The target is a transpeptidase from Alphaproteobacteria.

Target sequence: MKKNIIEIFSKSKQLKWMGKIFPCNIGSGGITENKVEGDKCTPRGTYPLREIMYRHDRINKIHTKLKKRRIEKNFKWCDDPKDINYNKFLIGQYKASCENLWRKDNIYDLVVIIGYNDEPVIPYKGSAIFMHSEGSKKSHTKGCISLSVKHLIYIVENIEENTLVKII

Starting minibinder: MDPDEWLNSLPEHDKQGLMALFRYVVLKLKEKGYSREEAVKEIKEDFKTEEAKELFDLHFKNIDPDKDLDKILELFDKYQEEIWKSL

Structure prediction before any mutation:
């Protein structure tokens, strides 16, 4: 049993890891080999996991071997495909399009940063691919992988630093 | 030079980024309700602008928009229908 690879099965919408199966959702556009910014697709492939980010005010304690960071109200992620900081984490006001990581809903209560299009960043190829918590509605995403916060906490608390995610 | 020969002569970063740019601009016009013919026409005119040249210079170190415009347009013409159908 491979403990270093989390498998996301896009057709069945299942995450399989260490003998467990968790339901998950993917992008409304399905899976793609050729992701582009805005296509709402989840990128096929195998990627590293960079760090977790979480709402300290909503998740009291979380233990993980990954780098972890408390989400603050001024945390942003640049999704402007023309910008020099495309697909990068930013703090504070910024001139280009960004999503705010401090949300009113619950979908970013726990976020795992997937290393898609980040070393190096290629313009237009897509941004902000996360494994994140579900909100009050179970629905497709814009390209991320979502699952219950309970299952995502289990994953991050049992993950190794070298664990990969394979999207199939 | 054949468009694919030119494309394959580029470093992988520029090659992938250029093809991603083509998909991006097609996607954006398709979402706005353009026909394929309208989108192709507008995109090819957009690539001729000074604004587009600045973006090429910013993102693609091995593409010279003053010298390579015809190659960019030929490459787009070759792939635009396939890209349109895939999106």
């Amino acid at each position: 049993m491979k403990k270093n690879i989390i498998e996301i099965f896009s057709k069945s919408k299942q995450l399989k890891w260490m003998g467990k199966i968790f339901p998950c959702n993917i992008g409304s556009g399905g899976i793609t080999e050729n992701k582009v910014e805005g296509d709402k697709c989840t990128p096929r492939g195998t990627y590293p996991l960079r760090e977790i980010m979480y709402r300290h005010d909503r998740i009291n304690k979380i233990h993980t071997k990954l780098k972890k960071r408390r989400i603050e109200k001024n945390f942003k992620w640049c999704d402007d495909p023309k910008d020099i900081n495309y697909n990068k984490f930013l703090i504070g006001q910024y001139k280009a399009s960004c999503e705010n990581l401090w949300r009113k809903d619950n979908i970013y209560d726990l976020v795992v940063i997937i290393g898609y299009n980040d070393e190096p960043v290629i313009p237009y190829k897509g941004s902000a691919i996360f494994m994140h918590s579900e909100g009050s509605k179970k629905s497709h995403t814009k390209g991320c992988i979502s699952l219950s916060v309970k299952h995502l906490i289990y994953i991050v608390e049992n993950i190794e630093e070298n664990t990969l995610v394979k999207i199939i | 030079m054949d468009p694919d020969e030119w494309l394959n002569s580029l470093p992988e970063h520029d090659k992938q980024g250029l093809m991603a740019l083509f998909r991006y601009v097609v996607l954006k016009l398709k979402e706005k309700g353009y026909s394929r013919e309208e989108a192709v026409k507008e995109i090819k005119e957009d690539f001729k602008t000074e604004e587009a040249k600045e973006l090429f210079d910013l993102h693609f170190k091995n593409i010279d928009p003053d010298k390579d415009l015809d190659k960019i347009l030929e490459l787009f013409d070759k792939y635009q229908e396939e890209i349109w159908k895939s999106l």

Every structure and binding outcome here is predicted, not measured.

Q: Is the binder predicted to do better or worse with arginine in place of its Leu58?

A: Far worse than the starting design, which remains the reference, meaning the best design so far. Either side chain only grazes target Lys82 from helix 4, so contacts don't explain the drop. A charge may suit this position poorly.

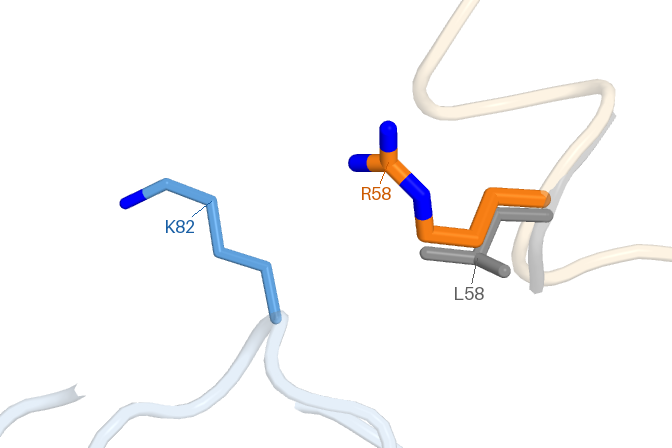
Arginine in place of Leu58 beside target Lys82, with the old side chain gray, the new orange and the target blue. Throughout, dashed lines are the polar contacts of just the one model drawn; a bond that most other predictions lack is treated as absent in the text.

Q: Does alanine in place of binder Val25 weaken predicted binding?

A: No, it looks unaffected, and the reference stays. Neither residue keeps contact with the target from this helix 2 position. Binder His13 loses its hydrogen bond to the backbone of target Val121, at no apparent cost.

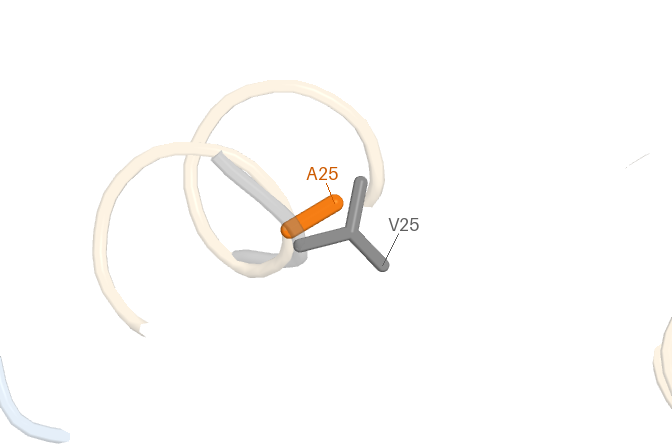
Alanine in place of Val25, with no target residue nearby.

Q: With tyrosine in place of binder Ala20, is the design expected to bind less or more avidly?

A: Far less avidly, so alanine stays. Both rest against target Tyr124 and Lys125 from helix 2, but target Ile122 now meets binder His13 instead of Gln16. The large ring probably crowds a close fit.

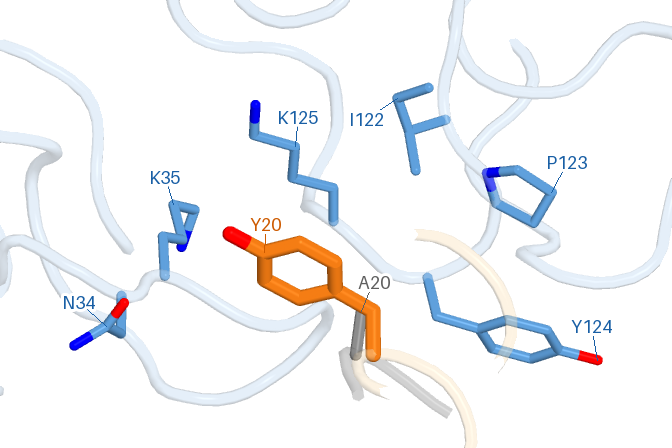
Tyrosine in place of Ala20, near target Tyr124 and Lys125.

Q: Does isoleucine in place of binder Leu87 give tighter predicted binding than the reference?

A: No, about as tight, and it is not kept. The terminal leucine only brushes target Val36 and isoleucine makes no lasting contact, so little seems to depend on it.

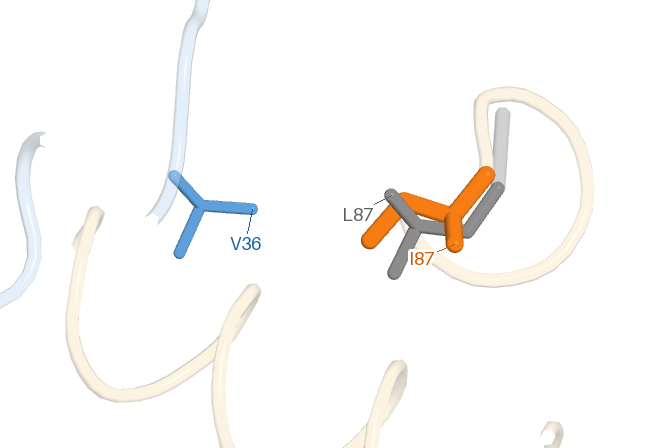
Isoleucine in place of Leu87, near target Val36.

Q: Is modelled binding better or worse with tyrosine in place of binder His13 and glutamate in place of Asp66?

A: Worse, so neither is kept. On helix 2, histidine touches target Pro123 and hydrogen-bonds to the Val121 backbone; tyrosine lies against Ile122 and Pro123 without that bond. Binder loop position 66 stays off the target. This round cannot separate the two effects.

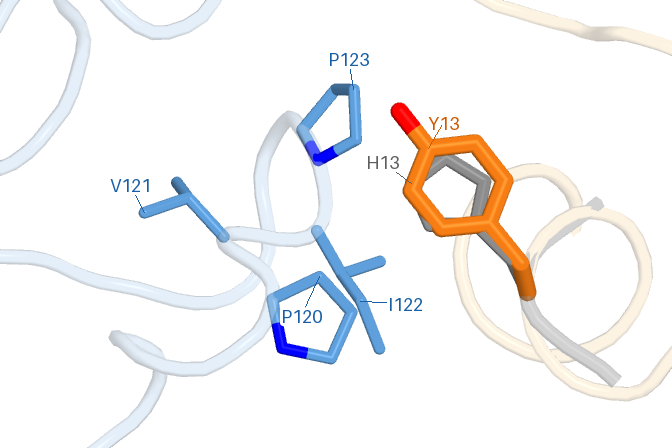
Tyrosine in place of His13, beside target Val121, Ile122 and Pro123.

Q: Do aspartate in place of binder Gly17 and isoleucine in place of Leu21 weaken predicted binding?

A: Yes, greatly, and the reference stands. On its helix 2, Gly17 skims target Ile122, Pro123 and Tyr124, and Leu21 leans on that same tyrosine. The variant cannot be placed reliably, so its contacts are unknown. A charge against this largely nonpolar patch may be costly, though either change could be responsible.

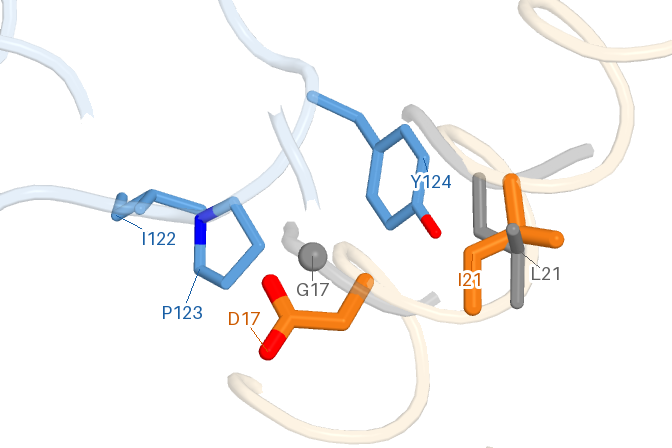
Aspartate in place of Gly17 and isoleucine in place of Leu21, by target Ile122, Pro123 and Tyr124.

Q: With aspartate in place of both Leu58 and His59, is the binder predicted to bind less or more avidly?

A: Much less avidly, and both are dropped. Position 58 leaves the target. Position 59 still touches target Lys82 and Pro123, but trades a hydrogen bond to the Lys82 backbone for one to Tyr124. Binder Leu55 gains contact with that tyrosine, while His13 loses its bond to target Val121. Aspartates may destabilize helix 4, whatever their attraction to a nearby lysine.

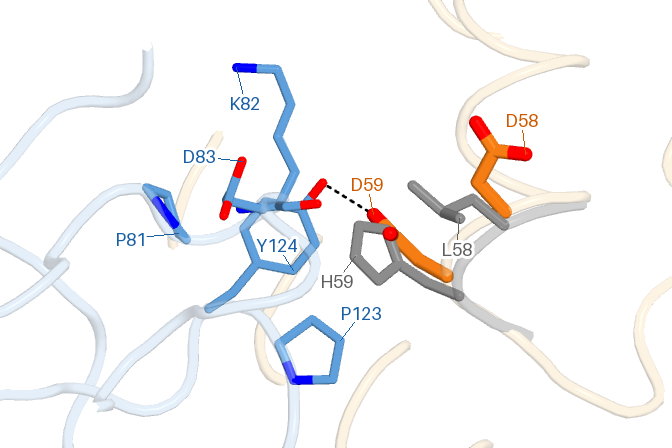
Aspartates in place of Leu58 and His59, near target Lys82, Pro123 and Tyr124.

Q: Does valine in place of binder Tyr24 tighten computed binding?

A: No, it is far looser, so tyrosine stays. From helix 2, the ring reaches target Val36, Glu37, Pro81 and Tyr124; valine reaches only Val36 and Tyr124. Binder His13 and Arg23 lose hydrogen bonds to the target backbone, and Leu27 loses target Gly38. Valine seems too short to span these loops.

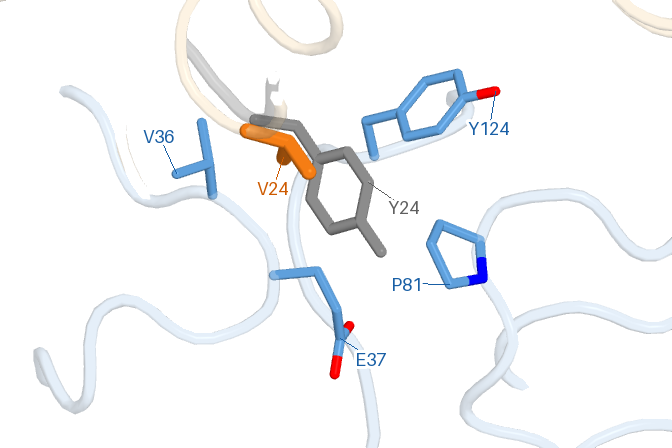
Valine in place of Tyr24, among target Val36, Glu37, Pro81 and Tyr124.

Q: Is phenylalanine in place of binder Tyr24 better or worse for predicted binding?

A: Neither, it is about the same, and the reference holds. Phenylalanine keeps all of tyrosine's partners, and binder His13 gains contact with target Ile122. The ring apparently matters more than its hydroxyl.

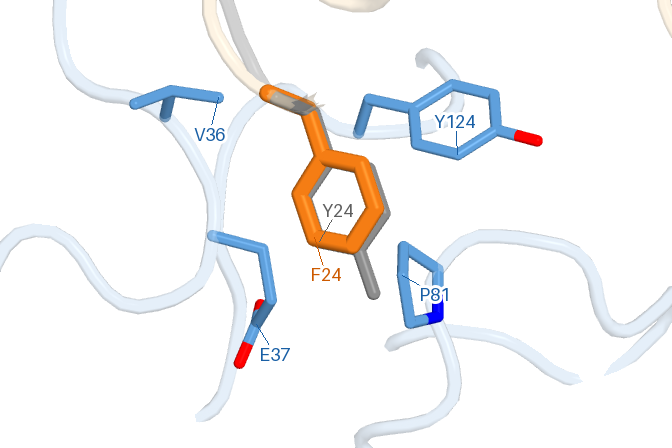
Phenylalanine in place of Tyr24, among target Val36, Glu37, Pro81 and Tyr124.

Q: Does histidine in place of binder Ala20 weaken modelled binding?

A: Yes, sharply, so it is set aside. Histidine still meets target Tyr124 and Lys125 and adds a hydrogen bond to the Lys35 backbone, but binder Arg23 loses its bond to target Asn34. The new bond apparently cannot repay the extra bulk.

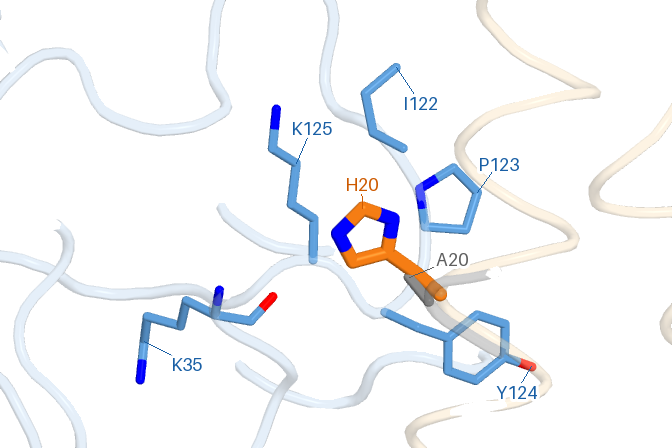
Histidine in place of Ala20, near target Lys35, Tyr124 and Lys125.

Q: Is binding expected to be less or more avid with glutamine in place of binder Ala20?

A: Far less avid, and alanine again stays. No dependable binding arrangement emerges to compare with alanine's fit against target Tyr124 and Lys125. Every larger residue tried here fares badly, suggesting limited room.

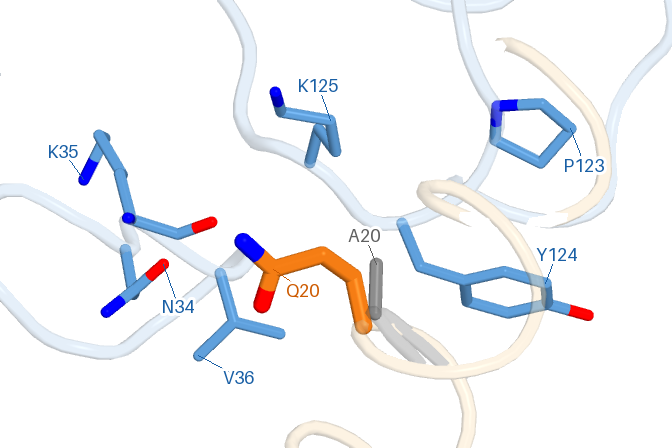
Glutamine in place of Ala20, overlaid on the reference's pose near target Tyr124 and Lys125.

Q: Do valine in place of binder Pro3 and alanine in place of Leu29 give tighter predicted binding?

A: Yes, and this becomes the reference. Neither position, in helices 1 and 2 respectively, holds onto the target before or after, although binder His13 gains contact with target Ile122. The benefit may come indirectly through the binder's fold, and neither change can be credited alone.

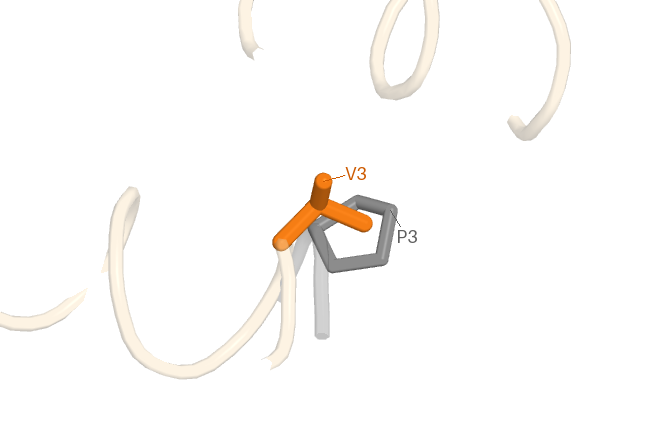
Valine in place of Pro3, with no target residue nearby.

Q: Is computed binding better or worse with leucine in place of binder Gly17 and histidine in place of Phe56?

A: Better, and both join the reference. Leucine settles against target Ile122, Pro123 and Tyr124, which glycine hardly reaches. On helix 4, His56 brushes target Tyr124, where phenylalanine has no stable contact. Binder His13 loses its bond to target Val121, and His59 a contact with target Tyr124. Covering the nonpolar patch plausibly outweighs these losses, but leucine is not tested alone.

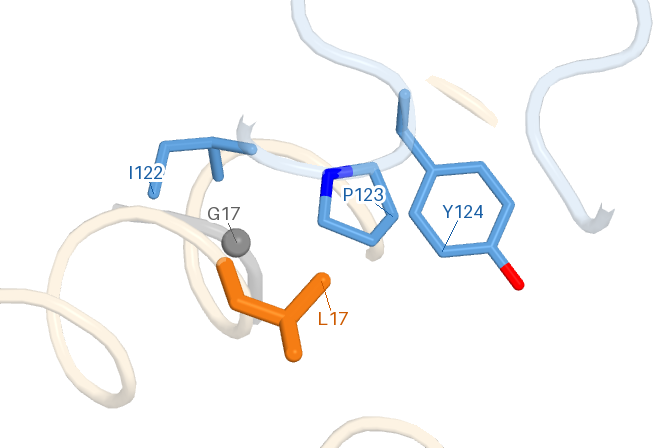
Leucine in place of Gly17, by target Ile122, Pro123 and Tyr124.

Q: Does tyrosine in place of binder His13, by itself, weaken predicted binding?

A: No, it strengthens it, and enters the reference. Histidine now only grazes target Ile122, whereas tyrosine lies against Ile122 and Pro123; binder His59 also regains target Tyr124. Unlike in the earlier round, there is no hydrogen bond to forfeit and no accompanying change at Asp66. Either difference might explain the reversal.

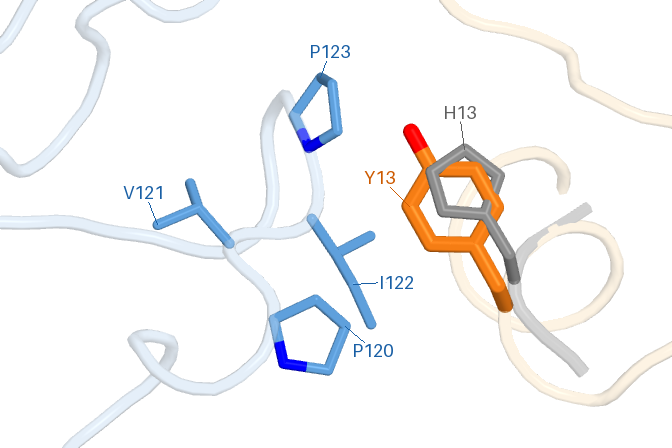
Tyrosine in place of His13, beside target Ile122 and Pro123.

Q: With serine in place of Tyr13 and methionine in place of Arg23, is the binder expected to bind less or more avidly?

A: Far less avidly, so the reference stands. Serine gives up target Ile122 and Pro123, and binder His59 loses target Tyr124. Methionine, on helix 2, keeps arginine's contacts with target Asn34 and Val36. The missing ring is the likelier cause, though losing arginine's charge may contribute.

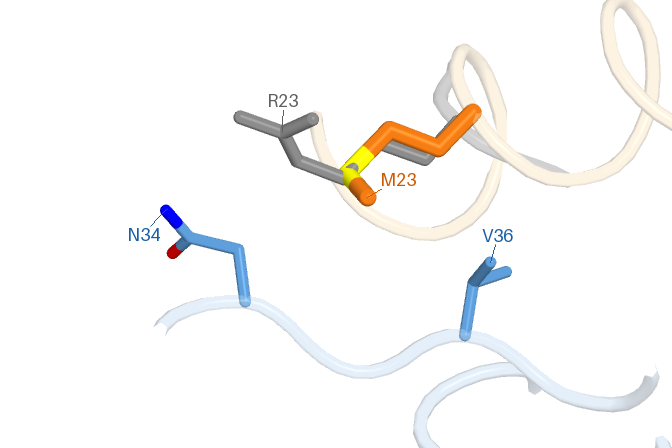
Methionine in place of Arg23, beside target Asn34 and Val36.

Q: Do valine in place of binder Gln16 and phenylalanine in place of Tyr24 tighten modelled binding?

A: No, they loosen it, and neither is kept. Valine, on helix 2, touches target Ile122 and Lys125 but cannot make glutamine's hydrogen bond to that lysine, and binder Tyr13 loses target Pro123. Phenylalanine preserves the ring contacts and is about neutral alone in an earlier design, so suspicion falls on valine.

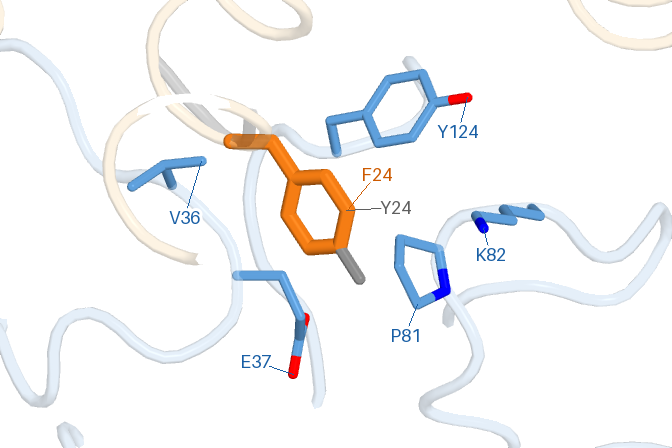
Phenylalanine in place of Tyr24, among target Val36, Glu37, Pro81 and Tyr124.

The best design, predicted to bind far better than the start, carries Val3, Tyr13, Leu17, Ala29 and His56, and its interface is modelled with confidence.

Final sequence: MDVDEWLNSLPEYDKQLLMALFRYVVLKAKEKGYSREEAVKEIKEDFKTEEAKELHDLHFKNIDPDKDLDKILELFDKYQEEIWKSL

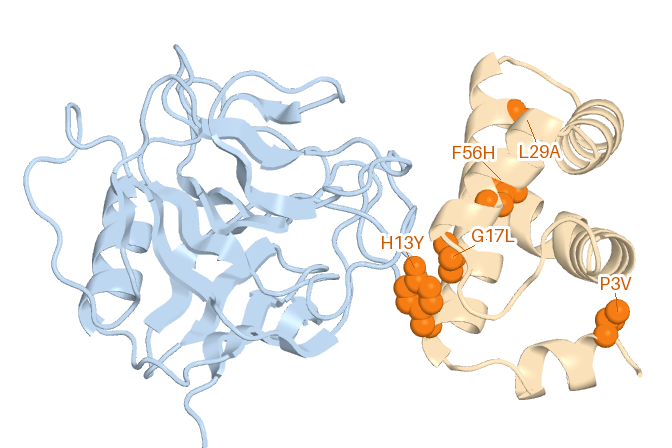
The final complex, with the target pale blue, the binder pale orange and side chains that differ from the start as orange spheres.

The predictions favor a binder that lays helix 2 across the target's loops, with an aromatic ring at 24 bridging target Val36, Glu37, Pro81 and Tyr124, and a small residue at 20. Tyrosine at 13 and probably leucine at 17 suit the nonpolar patch around target Ile122 and Pro123, while position 16 appears to want a hydrogen-bond partner for target Lys125. Binder Leu21, Arg23 and Leu27 extend this face, and Leu55 and His59 hold target Lys82 from helix 4. The predictions disfavor bulk at 20, a short side chain at 24 and arginine at 58; paired changes also caution against serine at 13 and aspartate at 17, 58 or 59.